The nanobody covers a patch of a DUF1488 family protein from Comamonas, formed by strands and the loops beside them. This surface mixes acidic side chains with small residues and accessible backbone. All structures and outcomes here come from computed comparisons of interfaces, and none is measured.

Target sequence: MDQMDAGATYAMSPRRVVFEYQANNEARSAAISGDALERLTGAKDLAGAQQSLEAYRAHWQEIHGLAATKHDQGQEPVVIRVGDIPAS

Starting nanobody: EVQLVESGGGLVQAGESLRLSCAASGSTSSFNRQGWYRQPPGKQREGVAAITSDGDIYYAESVKGRFAISKANAKNTVYLQMNSLRPEDTAVYYCKVIYDIYDYWGQGTQVTVSS

Backbone model:
Amino acid sequence: MDQMDAGATYAMSPRRVVFEYQANNEARSAAISGDALERLTGAKDLAGAQQSLEAYRAHWQEIHGLAATKHDQGQEPVVIRVGDIPAS
Amino acid sequence: EVQLVESGGGLVQAGESLRLSCAASGSTSSFNRQGWYRQPPGKQREGVAAITSDGDIYYAESVKGRFAISKANAKNTVYLQMNSLRPEDTAVYYCKVIYDIYDYWGQGTQVTVSS
């Protein structure tokens, strides 16, 4: 059963959130880029760790769903980029 | 690449303690996360405890107050101290590290707790 990853971490160069999600009943890691996270949440500037992690936590279900989709398409490692976020 | 070796498993009686060790070899760069997972008989593998690169520590609710994760930086080793063991803690215990976006798993060590 998948759940919000309380242990998600923020990284620079590039800025991103690294998190753990479930795919095929296994815990797997992935990342979402800062740009993708901003587009997903509508935030204009997630320049720091706390803001980025809060945005991840608030939208974790959608983020994990995107990661699972990319995993099912055979991607390894999974990185969610701005192009993966539907235009709204 | 990173290789992980778990040790310290075994058969104990309820109420006793065990300490698991996970030694990492290969790359010794900092990890995003180092942690322990377990797979009880007939169940999916579940998270037990983790320590992040920021030093934050997380536990599953079922083990809080009984298990303690720690690491020895000089030995590139992470530990799981398991106190007040219960039959429900019976599982294969796996060490896992996350390096950047890559997952590395140990092969597992059996812990069996008899009533």
């Amino acid at each position: 059963m998948d759940q919000m990853d309380a242990g998600a971490t923020y990284a620079m160069s590039p800025r991103r959130v690294v998190f753990e999600y479930q795919a095929n009943n296994e815990a797997r890691s992935a990342a979402i880029s800062g740009d993708a996270l901003e587009r997903l949440t509508g935030a204009k500037d997630l320049a720091g760790a706390q803001q980025s992690l809060e945005a991840y936590r608030a939208h974790w279900q959608e983020i994990h769903g995107l990661a699972a989709t990319k995993h099912d398409q055979g991607q390894e490692p999974v990185v969610i980029r701005v192009g993966d976020i539907p235009a709204s | 690449e990173v290789q992980l070796v778990e040790s310290g498993g075994g058969l104990v009686q309820a109420g006793e303690s065990l300490r698991l060790s996970c030694a990492a070899s290969g790359s010794t760069s900092s990890f995003n996360r180092q942690g322990w997972y377990r797979q009880p008989p007939g169940k999916q593998r579940e998270g037990v405890a983790a320590i992040t690169s920021d030093g934050d520590i997380y536990y599953a609710e079922s083990v809080k107050g009984r298990f303690a994760i720690s690491k020895a930086n000089a030995k590139n080793t992470v530990y799981l101290q398991m106190n007040s063991l219960r039959p429900e803690d019976t599982a294969v215990y796996y060490c896992k590290v996350i390096y950047d976006i890559y997952d590395y798993w140990g092969q597992g060590t059996q812990v069996t707790v008899s009533s």

Numbering runs sequentially along each chain rather than following an antibody scheme, and every mutation is in the binder. The starting nanobody is the first running best.

## Design 1: Y58W+D103Q

Y58, in CDR2, lies against target A6 and G7 and hydrogen-bonds to the A6 backbone. D103, in CDR3, touches target R28 and hydrogen-bonds to S29, though it sits near the like charge of E20. Y58W+D103Q is predicted to destabilize the complex greatly. No reliable binding arrangement emerges. Both replacements are larger and may fit poorly, but their effects cannot be separated.

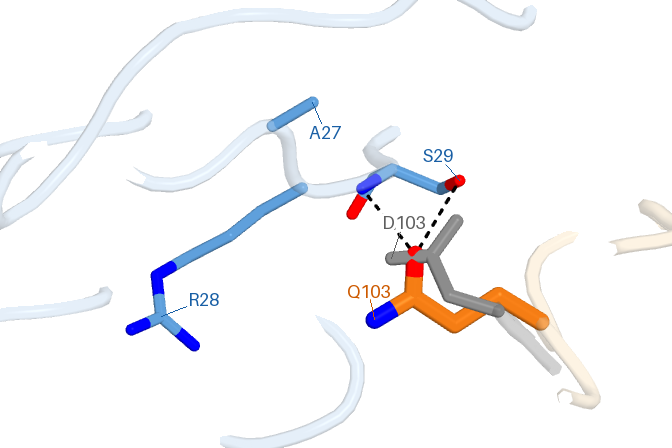
D103Q beside target A27, R28 and S29, with the old side chain gray, the new one orange and target residues blue. Dashes in these pictures mark polar contacts in a single prediction; a bond that most other predictions lack is treated as absent in the text.

## Design 2: I101V+Y102R

In CDR3, I101 touches target A31 and P77 and makes a backbone hydrogen bond to S29, while Y102 rests on P77. The pair is predicted to improve binding and becomes the running best.

V101 keeps the old contacts and adds target A30. R102 still touches P77 and forms a salt bridge with target E76. Elsewhere, binder N32 meets target V18, and binder D100 loses its salt bridge to target R16. The new charge pairing plausibly helps, although neither mutation is tested alone.

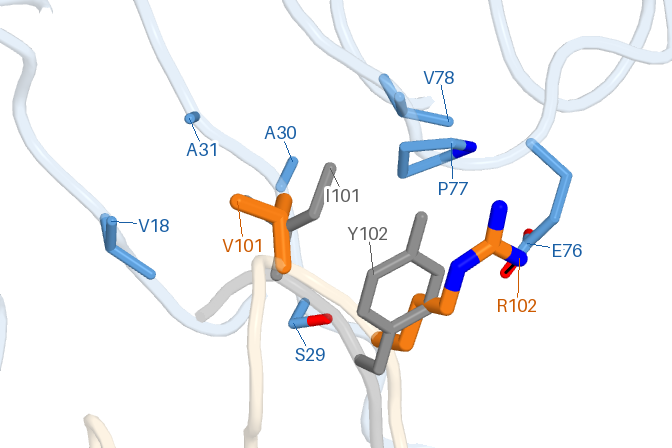
I101V+Y102R with target S29, A30, A31, E76 and P77.

## Design 3: N32S

N32, in CDR1, now leans on target V18. Shortening it to serine is expected to enhance affinity, and N32S is carried forward. S32 only grazes target T9 and V18, but binder R33 gains close contact with target E20. The smaller side chain may let its neighbor settle more snugly.

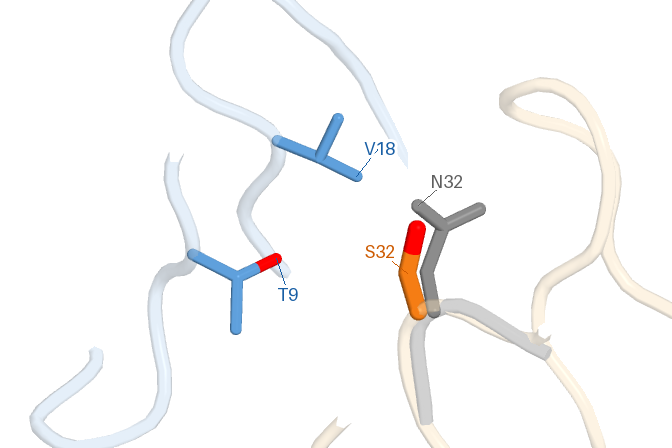
N32S near target T9 and V18.

## Design 4: R33F+Y58F

R33, in CDR1, forms salt bridges with target D5 and E20 and hydrogen-bonds to the G7 backbone. Y58 bonds to the backbone of target A6. R33F+Y58F is predicted to impair binding severely, and the nanobody cannot be placed with confidence. Phenylalanine has neither arginine's charge nor tyrosine's hydroxyl, so either loss could contribute.

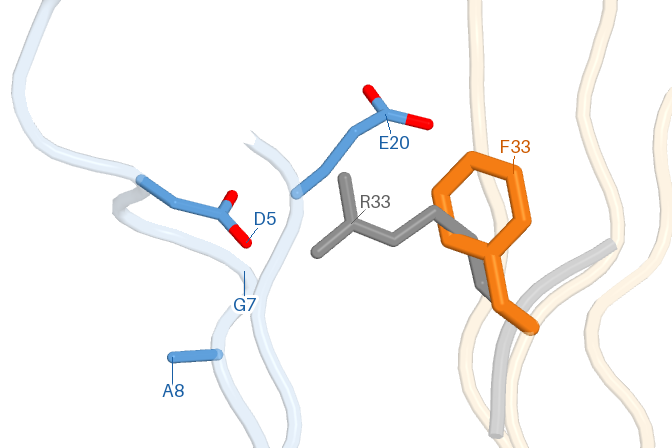
R33F, laid onto the earlier design's pose, with target D5, G7, A8 and E20.

## Design 5: R102F+D103S

R102 pairs with target E76 and touches P77, while D103 contacts target R28 and hydrogen-bonds to S29. Together the mutations are expected to reduce affinity sharply. The binding geometry becomes uncertain, perhaps because adjacent polar attachments of CDR3 are disturbed at once.

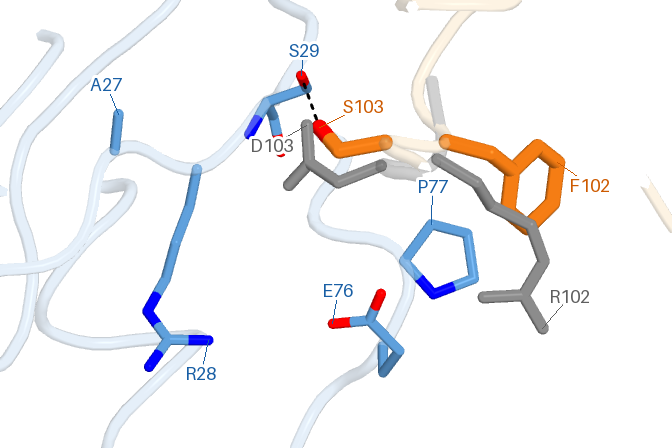
R102F+D103S with target R28, S29, E76 and P77.

## Design 6: K96Y

K96, in CDR3, forms a salt bridge with target E20 and hydrogen-bonds to the A27 backbone. K96Y alone is predicted to destabilize the complex greatly, leaving no dependable pose. Lysine's flexible, charged tip can serve both partners, which a rigid, neutral ring probably cannot.

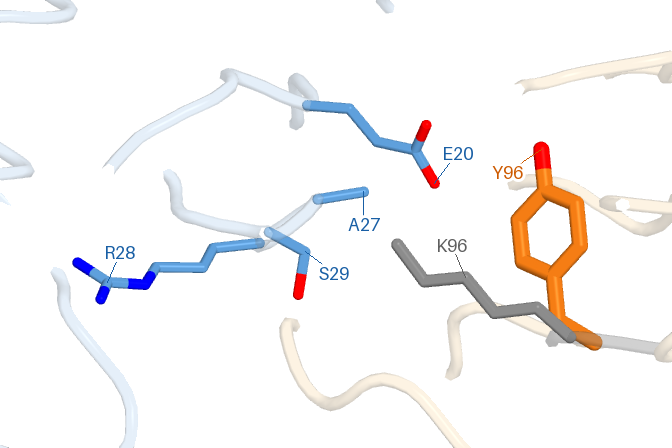
K96Y beside target E20 and A27.

## Design 7: S53T+D54A

S53 and D54, in CDR2, only brush target T9. S53T+D54A is predicted to impair binding. Neither new residue holds a lasting target contact, and binder R33 loses its close fit against target E20. These peripheral residues may help position the loops, though the contacts offer little explanation.

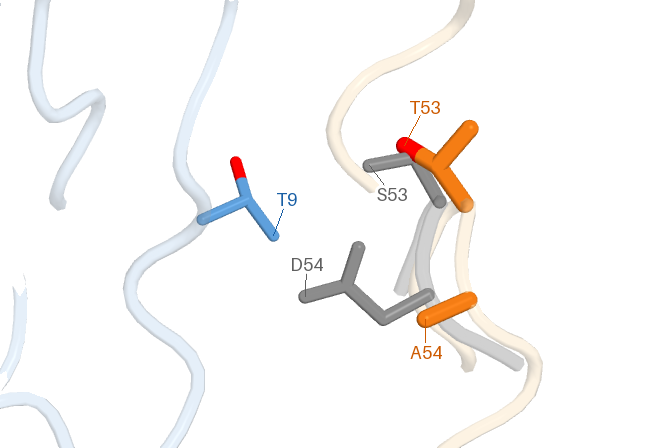
S53T+D54A near target T9.

## Design 8: S32Y+R102F

S32 lightly touches target T9 and V18, and R102 pairs with target E76. With both made aromatic, the design is expected to reduce affinity substantially.

Y32 reaches target A11 and V18 and hydrogen-bonds to R16, and binder D100 regains its R16 salt bridge. However, F102 retains only target P77. Binder I98 loses its contact with target S29, V101 loses its backbone bond to the same residue, and R33 fits less closely against target E20. The new contacts seem to come at the expense of more useful ones.

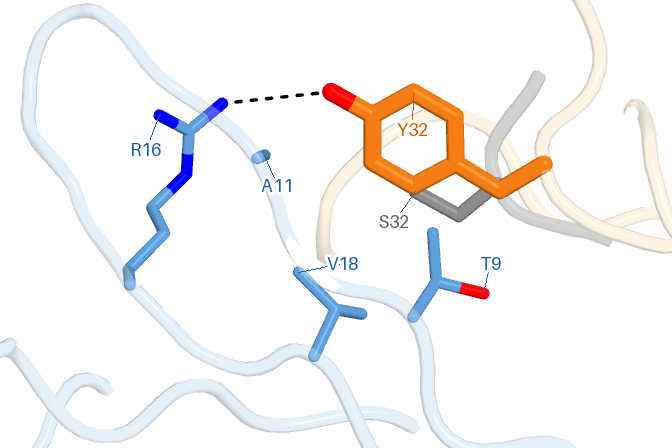
S32Y with target T9, A11, R16 and V18.

## Design 9: S32N+R102H

These mutations again replace the serine skimming target T9 and V18 and the arginine paired with target E76. The combination is predicted to destabilize the complex.

N32 hydrogen-bonds to target T9 and touches V18, and the salt bridge from binder D100 to target R16 returns. H102 keeps target P77 but loses E76, probably because histidine is shorter and mostly neutral. Binder R33 also loosens against target E20, consistent with the benefit of serine in design 3.

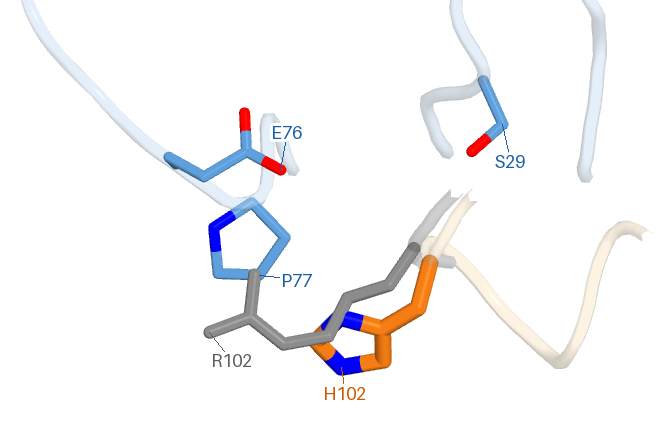
R102H with target S29, E76 and P77.

## Design 10: Q34E+Y99K

Neither Q34 in CDR1 nor Y99 in CDR3 touches the target consistently. Q34E+Y99K is predicted to stabilize the complex and becomes the running best. The new side chains also make no lasting target contact, so the contacts do not explain the gain. An indirect effect on loop shape is possible.

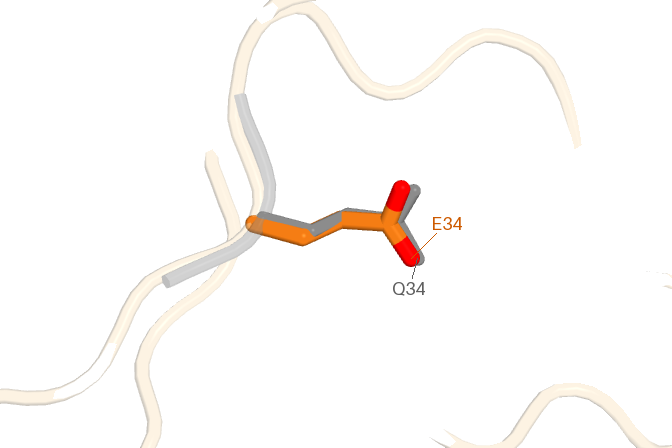
Q34E, with no target residue close enough to be drawn.

## Design 11: K96Y+I98L

K96 links target E20 with the A27 backbone, and I98, also in CDR3, rests against target S29. This pair is predicted to impair binding severely, with no trustworthy placement of the nanobody. K96Y has a similarly large effect alone, so little can be concluded about leucine at 98.

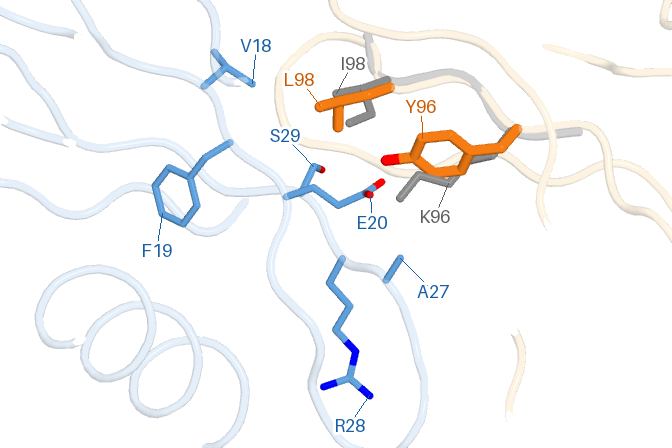
K96Y+I98L, laid onto the earlier design's pose, with target E20, A27, R28 and S29.

## Design 12: S32N+K96A

S32 sits just within reach of target T9 and V18, while K96 bonds to target E20 and A27. S32N+K96A is expected to reduce affinity greatly, and the pose is again unresolved. Earlier designs with N32 retain a defined interface, making K96A the likelier cause. Since both small and bulky replacements fare badly, the missing charged tip probably matters more than crowding.

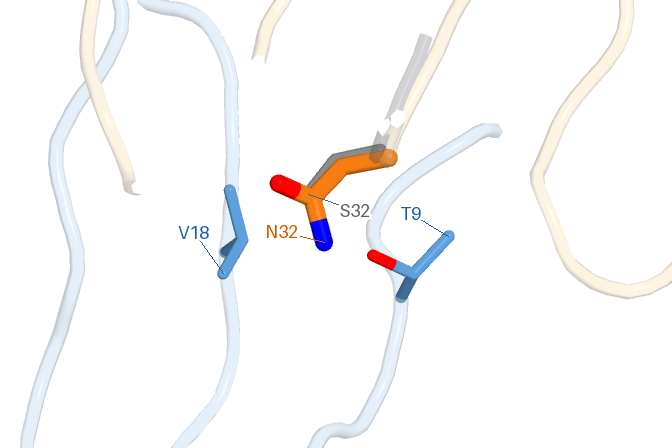
S32N near target T9 and V18.

## Design 13: R33K+V101S

R33 engages target D5, G7 and E20. V101 nestles against target A30, A31 and P77, with its backbone bonded to S29. A large destabilization of the complex is predicted, and no convincing arrangement is found. Lysine keeps the charge but offers fewer hydrogen-bonding options, while serine gives up nonpolar surface. Either could be responsible.

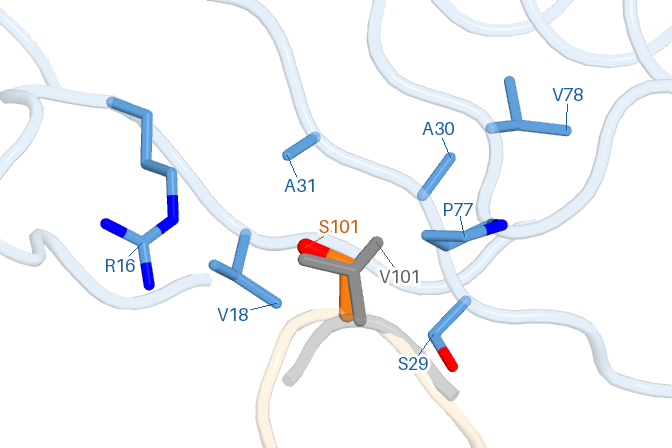
V101S with target S29, A30, A31 and P77.

## Design 14: R33K+Y58H

R33 bridges target D5 and E20 and bonds to the G7 backbone, while Y58 covers target A6 and G7 and bonds to the A6 backbone. R33K+Y58H is predicted to impair binding.

K33 preserves both salt bridges and H58 still touches A6 and G7, but both backbone hydrogen bonds disappear. Close contact with target E20 shifts from binder R33 and Y37 to I98. Because the pose survives with K33 here, V101S probably contributes to the larger loss in design 13.

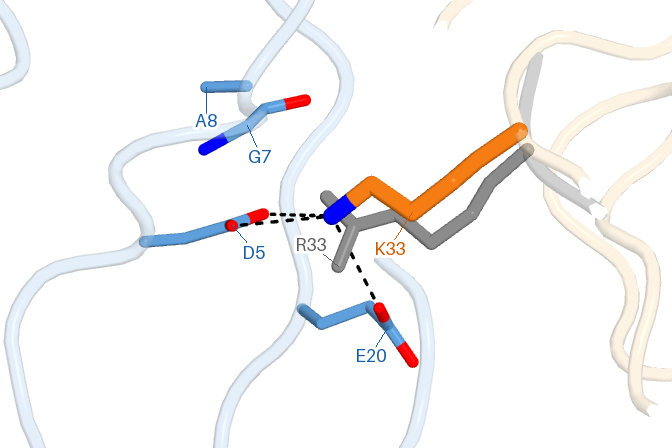
R33K with target D5, G7, A8 and E20.

## Design 15: R33F

R33, with its bonds to target D5, E20 and G7, is now changed alone. The mutation is expected to reduce affinity drastically, and the nanobody's position becomes indeterminate. R33F could therefore account for design 4 without Y58F. A neutral ring probably leaves the acidic side chains without the countercharge that arginine or lysine supplies.

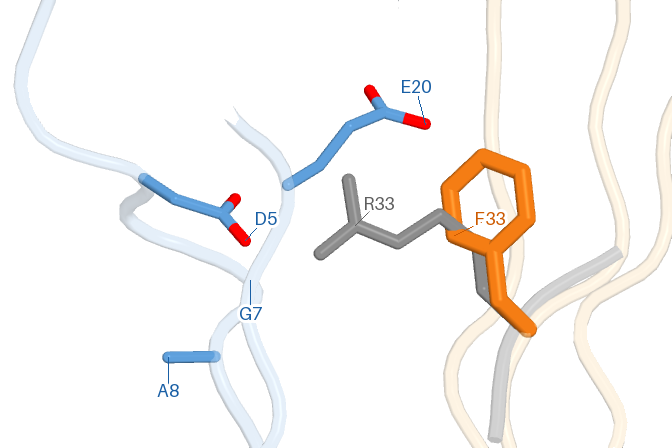
R33F, laid onto the earlier design's pose, near target D5, G7 and E20.

## Design 16: D56N+Y58H

D56, in CDR2, has no persistent target contact, whereas Y58 touches target A6 and G7 and bonds to the A6 backbone. D56N+Y58H is predicted to improve binding and is carried forward.

N56 stays clear of the target, H58 touches only G7, and binder D54 gains contact with target T9. CDR2 may be seated better, though neither mutation can be credited alone. The A6 hydrogen bond appears dispensable, which points to R33K as the likelier liability in design 14.

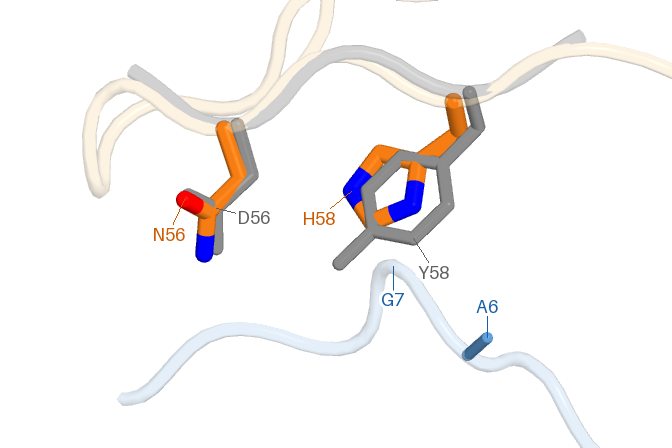
D56N+Y58H with target A6 and G7.

## What the target wants from a binder

Design 16 is the best overall, carrying N32S+Q34E+D56N+Y58H+Y99K+I101V+Y102R. It has a confidently modelled interface and is predicted to bind far better than the starting nanobody.

Final nanobody: EVQLVESGGGLVQAGESLRLSCAASGSTSSFSREGWYRQPPGKQREGVAAITSDGNIHYAESVKGRFAISKANAKNTVYLQMNSLRPEDTAVYYCKVIKDVRDYWGQGTQVTVSS

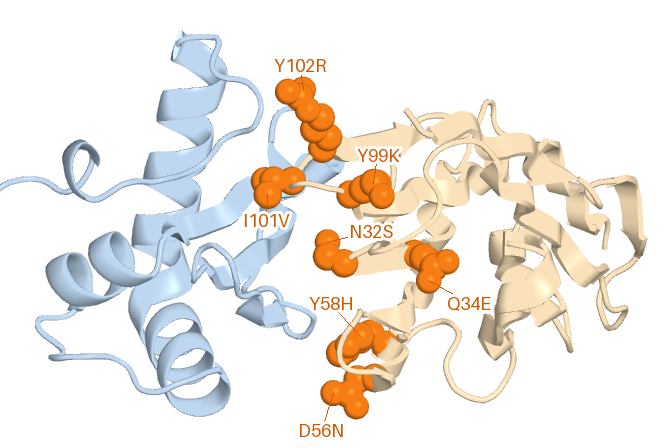
The whole final complex, with the target pale blue, the binder pale orange and side chains that differ from the start shown as orange spheres.

The predictions favor positive side chains facing the target's acidic residues. Arginine at binder position 33 serves target D5, E20 and the G7 backbone, and lysine at 96 serves E20 and the A27 backbone. These have the clearest support, since single mutations at either are very costly. Arginine at 102, pairing with target E76, is also favored, though it is changed only alongside other mutations. Framework Y37 and Q44 contact target E20 and N25, respectively, but remain untested.

Along target S29, the favored designs keep binder I98 and D103, with a compact nonpolar residue at 101 against target A30, A31 and P77. They have a small serine at 32 and accommodate histidine at 58.

The predictions argue against neutralizing binder positions 33 or 96, and against combinations that enlarge 32 while removing the charge at 102. Extra contacts around target R16 and V18 do not appear to repay a looser hold on E20, S29 and E76.